Designing a minibinder for a bacterial Roadblock/LAMTOR2 domain-containing protein

Target sequence: MSFEEILQSIVDDCGGGCGAALMGLDGVAIATASPSVGIAADDPLEGDVTNAGIEFGRILVEMTKASDSLGTGPLREAVISLARVTLIFHGVDEELILALALRPDGNLGKARYLIRRNLPGIRAEL

Starting binder, 67 residues: SFEAELEAELRRLEGNFSPEEQVKAGYNLIQDYIREMRRAGASPREIRRVRRMARRMIREFRRKARQ

A model of the two together, with the target as the first chain:
Amino acid sequence: MSFEEILQSIVDDCGGGCGAALMGLDGVAIATASPSVGIAADDPLEGDVTNAGIEFGRILVEMTKASDSLGTGPLREAVISLARVTLIFHGVDEELILALALRPDGNLGKARYLIRRNLPGIRAEL
Amino acid sequence: SFEAELEAELRRLEGNFSPEEQVKAGYNLIQDYIREMRRAGASPREIRRVRRMARRMIREFRRKARQ
Repeated sequence: MSFEEILQSIVDDCGGGCGAALMGLDGVAIATASPSVGIAADDPLEGDVTNAGIEFGRILVEMTKASDSLGTGPLREAVISLARVTLIFHGVDEELILALALRPDGNLGKARYLIRRNLPGIRAEL
Repeated sequence: SFEAELEAELRRLEGNFSPEEQVKAGYNLIQDYIREMRRAGASPREIRRVRRMARRMIREFRRKARQ
């Protein structure tokens, strides 16, 4: 499967998926996906999570620096619950993250499971 | 060799695309070549060597994209 196909399956299968991207914290996306059923009219990101990845990427860098200072290892996952969207950022490797956006009432537990289940397949292709 | 072919393809990107496009295209090339190497029976050591070369070139593309 392509990176886009993997992201598509996560978005479509997680319950409330709004969009996903495989991207660098520098803002460069290498793959993106939006829901197969169409972008919800009330999706504040319009199916495109990459801008959130850019904005929150600076915060994720600071979290990584804090963990480095403590010696607690690389950032694995950040979940950010906002009024209109839930964001999940998961480390893929040293250079890339997986970003996933959900509706606020989306199935966070399933989304986290689907991301973790697919990480080995993504990593094997990088 | 797979390594030489992939390196040539990555260098061709430099002449034809913006830095952001080069990064995206570069990762897609890595995926295609690693899949082909596995189908051809390449060893994990060979795959790691090719991946390291390609990732080094893509890091240069990323640097140019984020000046």

The site on this Roadblock/LAMTOR2 protein combines nonpolar side chains (Phe3, Val28, Ile30, Leu96) with acidic ones (Glu4, Asp26, Asp93, Glu94, Glu95). It also takes in the end of the target chain, Arg123 to Leu126. All structures and binding effects described here are computed estimates that only experiments could confirm.

Variant 1. The starting design has no reliably modelled position on the target, so its residues have no assignable contacts. What happens with leucine in place of Tyr27, in the binder's second helix? Result: Predicted affinity falls, and the binder's position remains uncertain. The aromatic ring or its hydroxyl may be useful, but no contacts show why.

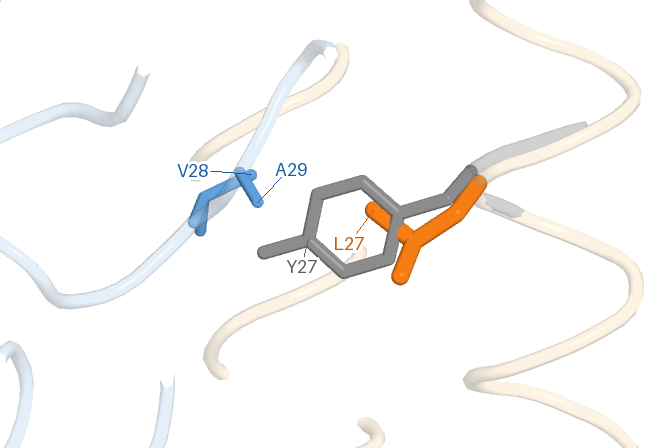
Leucine (orange) in place of Tyr27 (gray) near target Val28 and Ala29 (blue), with the old binder overlaid on the new pose. These views use one predicted model apiece and draw its polar contacts as dashes; the discussion ignores those that don't recur across predictions.

Variant 2. Does lysine in place of Arg51, in the third helix, make a difference? Result: Predicted affinity is about the same. Lys51 rests against target Leu126, but this exchange of positive side chains brings no clear advantage and is not kept.

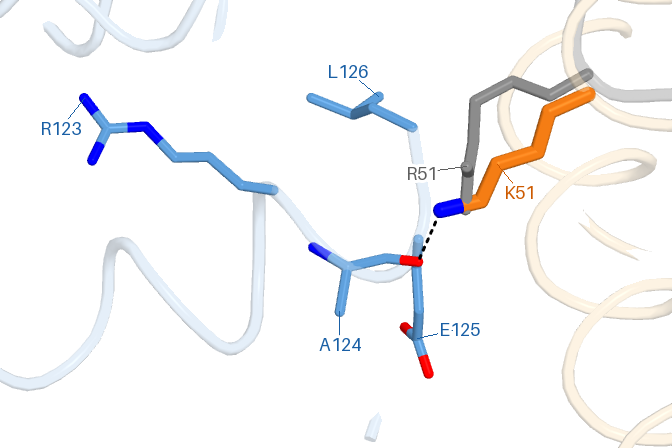
Lysine in place of Arg51, beside target Arg123 to Leu126.

Variant 3. What about removing a charge from the second helix, with valine in place of Glu20? Result: The mutation is computed to be roughly neutral and is set aside. Val20 only grazes target Val28, probably burying too little surface to matter.

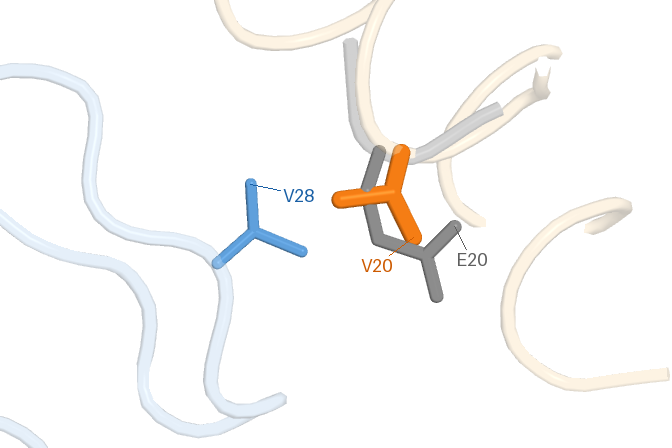
Valine in place of Glu20, near target Val28.

Variant 4. How does the starting design fare with leucine in place of Arg35 and serine in place of Arg38 in the second helix, plus methionine in place of Arg62 in the third? Result: It is predicted to bind worse, and its placement is unresolved. Shedding positive charge may suit an acidic site poorly, though no single mutation can be blamed.

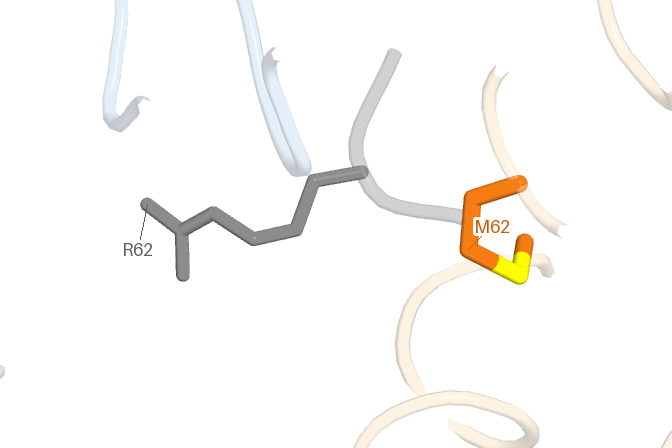
Methionine in place of Arg62, with the old binder overlaid on the new pose and no target residue near enough to draw.

Variant 5. What follows from histidine in place of Gln31 in the second helix, with phenylalanine in place of Arg51 and lysine in place of Arg66 in the third? Result: The combination is computed to be unfavorable. There is no dependable interface to explain why, and the starting design stays.

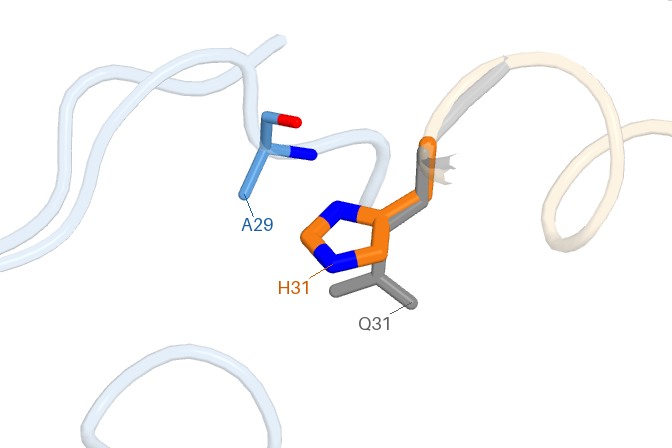
Histidine in place of Gln31 near target Ala29, with the old binder overlaid on the new pose.

Variant 6. What if a nonpolar side chain in the second helix becomes charged, with lysine in place of Ile34? Result: Predicted affinity rises, making this the best design so far. The binder now has a defined position, and Lys34 forms hydrogen bonds to the backbone of target Ala124 and Leu126. The end of a helix offers exposed backbone oxygens, which lysine's amino group can engage and isoleucine cannot, so this probably anchors the binder.

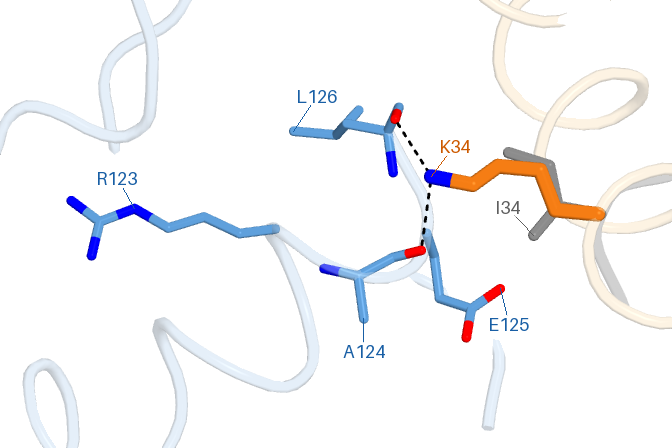
Lysine in place of Ile34, beside target Arg123 to Leu126.

Variant 7. With Lys34 carried forward, binder Lys24 makes a salt bridge with target Glu4 and lies against Ile30. Binder Gln31 hydrogen-bonds to the backbone of target Met1 and touches Phe3 and Glu125, while Glu5, in the binder's first helix, has no lasting contact. What comes of alanine in place of Glu5, aspartate in place of Lys24 and alanine in place of Gln31? Result: Predicted affinity falls sharply, and the defined position is lost. Aspartate may be repelled by target Glu4, but this variant does not separate the mutations.

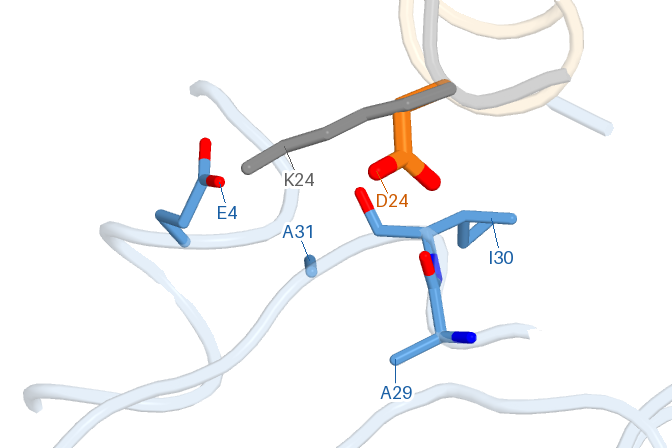
Aspartate in place of Lys24, overlaid on the earlier pose near target Glu4 and Ile30.

Variant 8. Binder Ile30, in the second helix, only brushes target Glu125 and Leu126. How does lysine in place of Ile30 fare? Result: The variant is predicted to bind far worse and cannot be placed reliably. Such light contacts do not explain the loss; perhaps the isoleucine supports the packing of the binder's own helices.

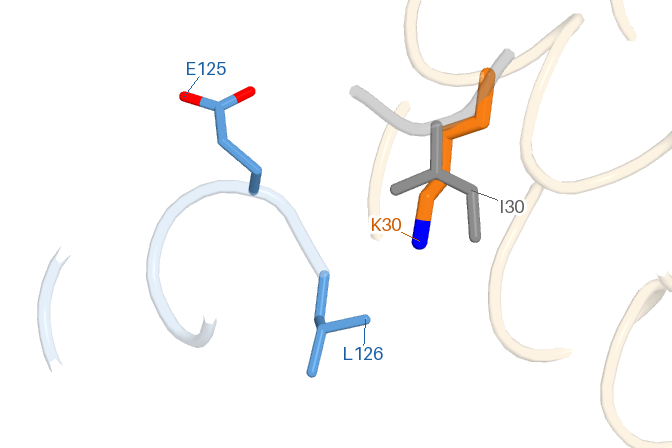
Lysine in place of binder Ile30, near target Glu125 and Leu126.

Variant 9. Val23, in the binder's second helix, sits against target Val28. In the third, Arg62 forms salt bridges with target Asp26 and Glu95, and binder Arg66 leans on that same aspartate. What is the effect of alanine in place of Val23, lysine in place of Arg62 and valine in place of Arg66? Result: The set is computed to be strongly unfavorable, leaving no clear binding mode. Every replacement is shorter, so lost reach is a plausible shared cause.

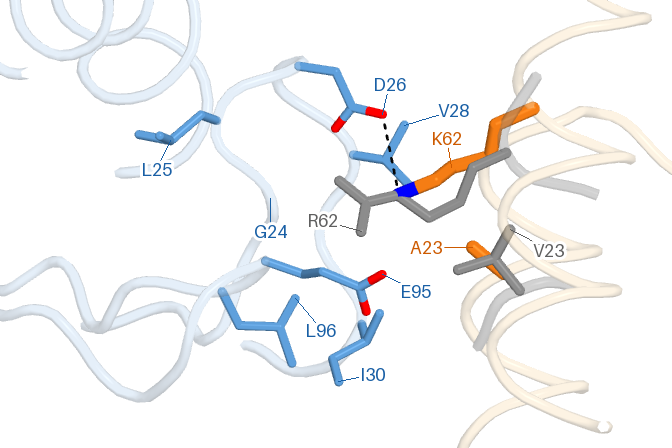
Lysine in place of Arg62 and alanine in place of Val23, near target Asp26, Val28 and Glu95.

Variant 10. Binder Arg55, in the third helix, pairs with target Asp93 and Glu95. Binder Arg62 pairs with target Asp26 and Glu95, and binder Ile30 skims the target's chain end. What happens with lysine in place of Ile30, lysine in place of Arg55 and glutamate in place of Arg62? Result: Predicted affinity falls steeply, and no trustworthy interface remains. Lys30 is already damaging alone, and glutamate facing acidic residues may add repulsion.

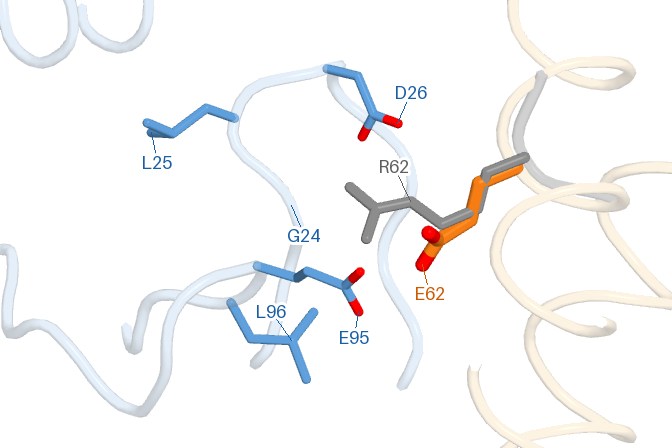
Glutamate in place of Arg62, overlaid on the earlier pose near target Asp26 and Glu95.

Variant 11. What if the only mutation is valine in place of Arg62, the partner of target Asp26 and Glu95? Result: This design is predicted to bind much worse, and its position becomes uncertain. Short, uncharged valine cannot form salt bridges, which suggests that those of Arg62 help hold the third helix on the target.

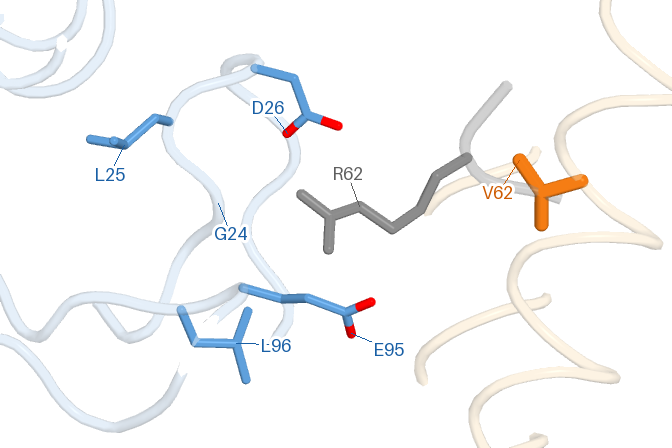
Valine in place of Arg62, overlaid on the earlier pose near target Asp26 and Glu95.

Variant 12. Binder Tyr27 nestles against target Ile30, Leu96 and Leu126 and hydrogen-bonds to Glu95. Binder Gln31 meets target Met1, Phe3 and Glu125, and binder Arg55 bridges target Asp93 and Glu95. What about isoleucine in place of Tyr27, tyrosine in place of Gln31 and asparagine in place of Arg55? Result: Together they are computed to be highly unfavorable, with no settled placement. Losing the ring at 27, adding bulk at 31 and removing the charge at 55 could each contribute.

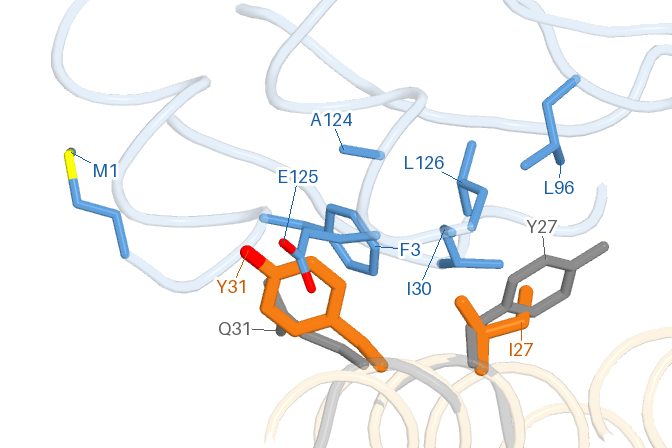
Isoleucine in place of Tyr27 and tyrosine in place of Gln31, overlaid on the earlier pose near target Phe3, Ile30, Leu96 and Leu126.

Variant 13. How does the design respond to just valine in place of Arg55, the partner of target Asp93 and Glu95? Result: Predicted affinity falls a long way, and the model no longer places the binder with confidence. This acidic stretch of the target seems to need a long, positive partner, and valine is also a poorer helix former.

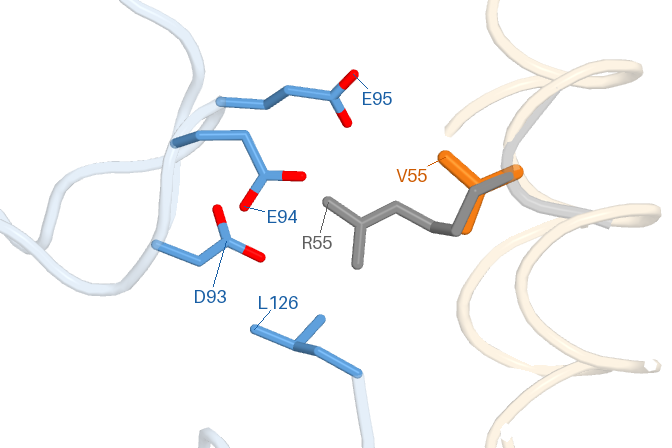
Valine in place of Arg55, overlaid on the earlier pose near target Asp93, Glu94 and Glu95.

Variant 14. Binder Glu20 makes no persistent contact with the target. What does reversing its charge do, with arginine in place of Glu20? Result: Predicted affinity hardly moves, and the mutation is not kept. Arg20 just reaches target Gly27 and Val28, so the position is probably too peripheral for charge to count.

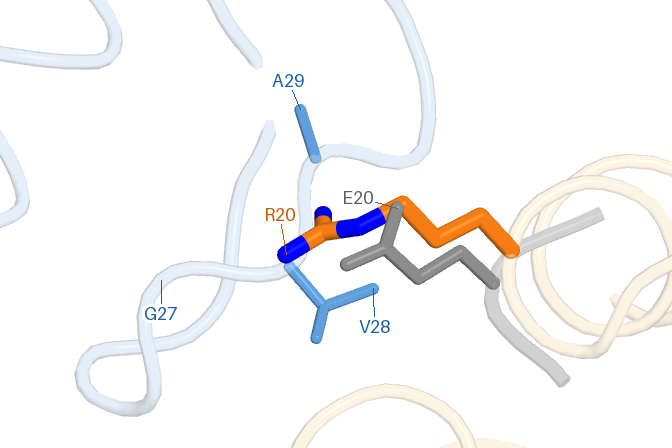
Arginine in place of Glu20, near target Gly27, Val28 and Ala29.

Variant 15. Along the binder's second helix, Val23 touches target Val28, Asn28 grazes target Phe3, and Gln31 contacts target Met1, Phe3 and Glu125. What comes of isoleucine in place of Val23, histidine in place of Asn28 and alanine in place of Gln31? Result: The variant is predicted to bind far better and becomes the best design so far. Ile23 stays against target Val28, His28 gains a hydrogen bond to the backbone of target Ile30, and Ala31 fits against target Phe3 and Glu125 without the bond to Met1. Binder Glu20 now rests on target Val28, while binder Lys24 loses its salt bridge to target Glu4 and binder Arg66 leaves target Asp26. The helix may be seated more snugly, though the credit belongs to the set. Ala31 also appears in variant 7, which points suspicion there toward the other mutations.

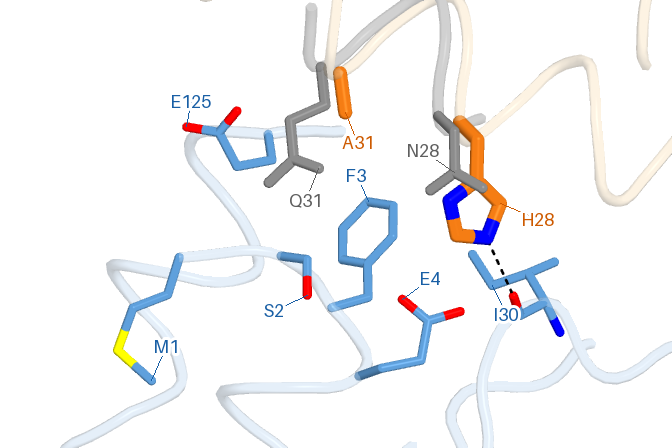
Alanine in place of Gln31 and histidine in place of Asn28, near target Met1, Phe3, Ile30 and Glu125.

Variant 16. With those three mutations carried forward, binder Ile23 lies against target Val28. What does tryptophan in place of Ile23 do? Result: Predicted affinity falls sharply. Trp23 touches more of the target, reaching Val28, Ile30 and Leu96, but binder Arg62 loses its salt bridge with target Glu95. The bulky ring probably disturbs the fit of its neighbours.

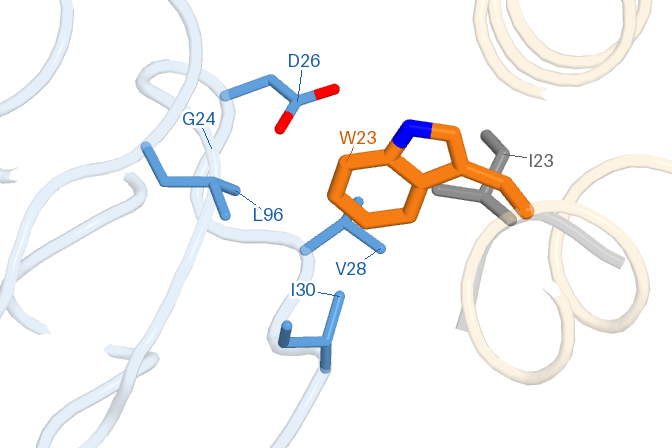
Tryptophan in place of Ile23, near target Val28, Ile30 and Leu96.

Variant 17. Binder Glu20 and Lys24 rest on target Val28 and Ile30 respectively, while Ala42, in a binder loop, has no stable contact. What about arginine in place of Glu20, isoleucine in place of Lys24 and glutamate in place of Ala42? Result: The design is predicted to bind about equally well, and none of these is kept. Arg20 hydrogen-bonds to the backbone of target Gly27 and touches Val28. Binder Ile24 covers target Val28 and Ile30, and binder Lys34 now leans on target Leu126. These contacts may simply be worth about as much as those they replace.

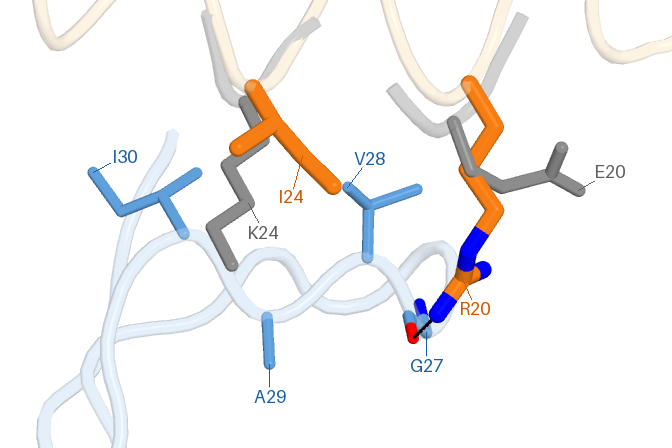
Isoleucine in place of Lys24 and arginine in place of Glu20, beside target Gly27 to Ile30.

Variant 18. Binder Arg38 hydrogen-bonds to the backbone of target Ala124 and pairs with Glu125. In the third helix, Arg55 now forms salt bridges with target Asp93, Glu94 and Glu95, and binder Arg59 with target Glu95. What follows from phenylalanine in place of Arg38, glutamate in place of Arg55 and proline in place of Arg59? Result: The combination is computed to be very unfavorable, and no clear interface survives. Lost salt bridges, charge repulsion and a helix-breaking proline are all plausible causes.

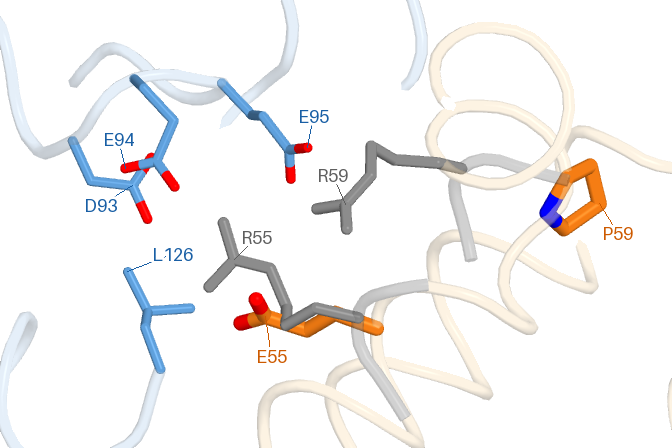
Glutamate in place of Arg55 and proline in place of Arg59, overlaid on the earlier pose near target Asp93, Glu94 and Glu95.

The best design overall is variant 15, which carries Ile23, His28, Ala31 and Lys34. Its interface is modelled with confidence, and it is predicted to bind far better than the start.

Final sequence: SFEAELEAELRRLEGNFSPEEQIKAGYHLIADYKREMRRAGASPREIRRVRRMARRMIREFRRKARQ

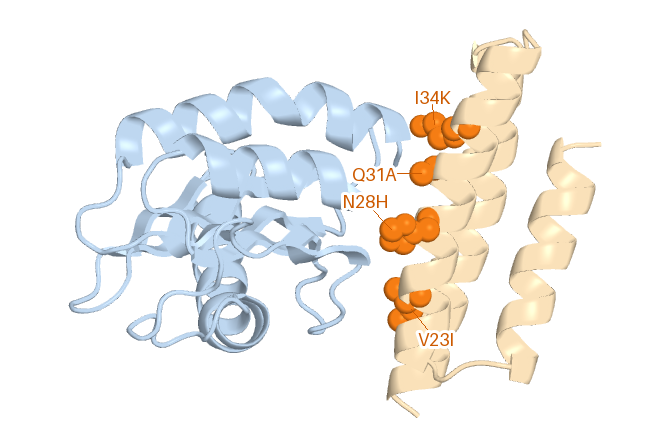
The final complex, with the target pale blue, the binder pale orange and side chains that differ from the start as orange spheres.

The predictions favor a binder whose second helix fits closely over the target's nonpolar patch. Tyr27 lies against target Ile30, Leu96 and Leu126 and hydrogen-bonds to Glu95. Around it, a medium-sized nonpolar side chain at 23, a hydrogen-bonding histidine at 28 and a small residue at 31 are favored as a group. They also favor long, positive side chains: binder Lys34, Arg35, Arg38 and Arg51 around the target's chain end, and binder Arg55, Arg59 and Arg62 facing target Asp26 and Asp93 to Glu95. Single mutations support Lys34, Arg55 and Arg62 most directly, whereas binder position 20 is tolerant. Within the binder, the predictions argue against losing the arginine at 55 or 62, and against tryptophan at 23, leucine at 27 or lysine at 30.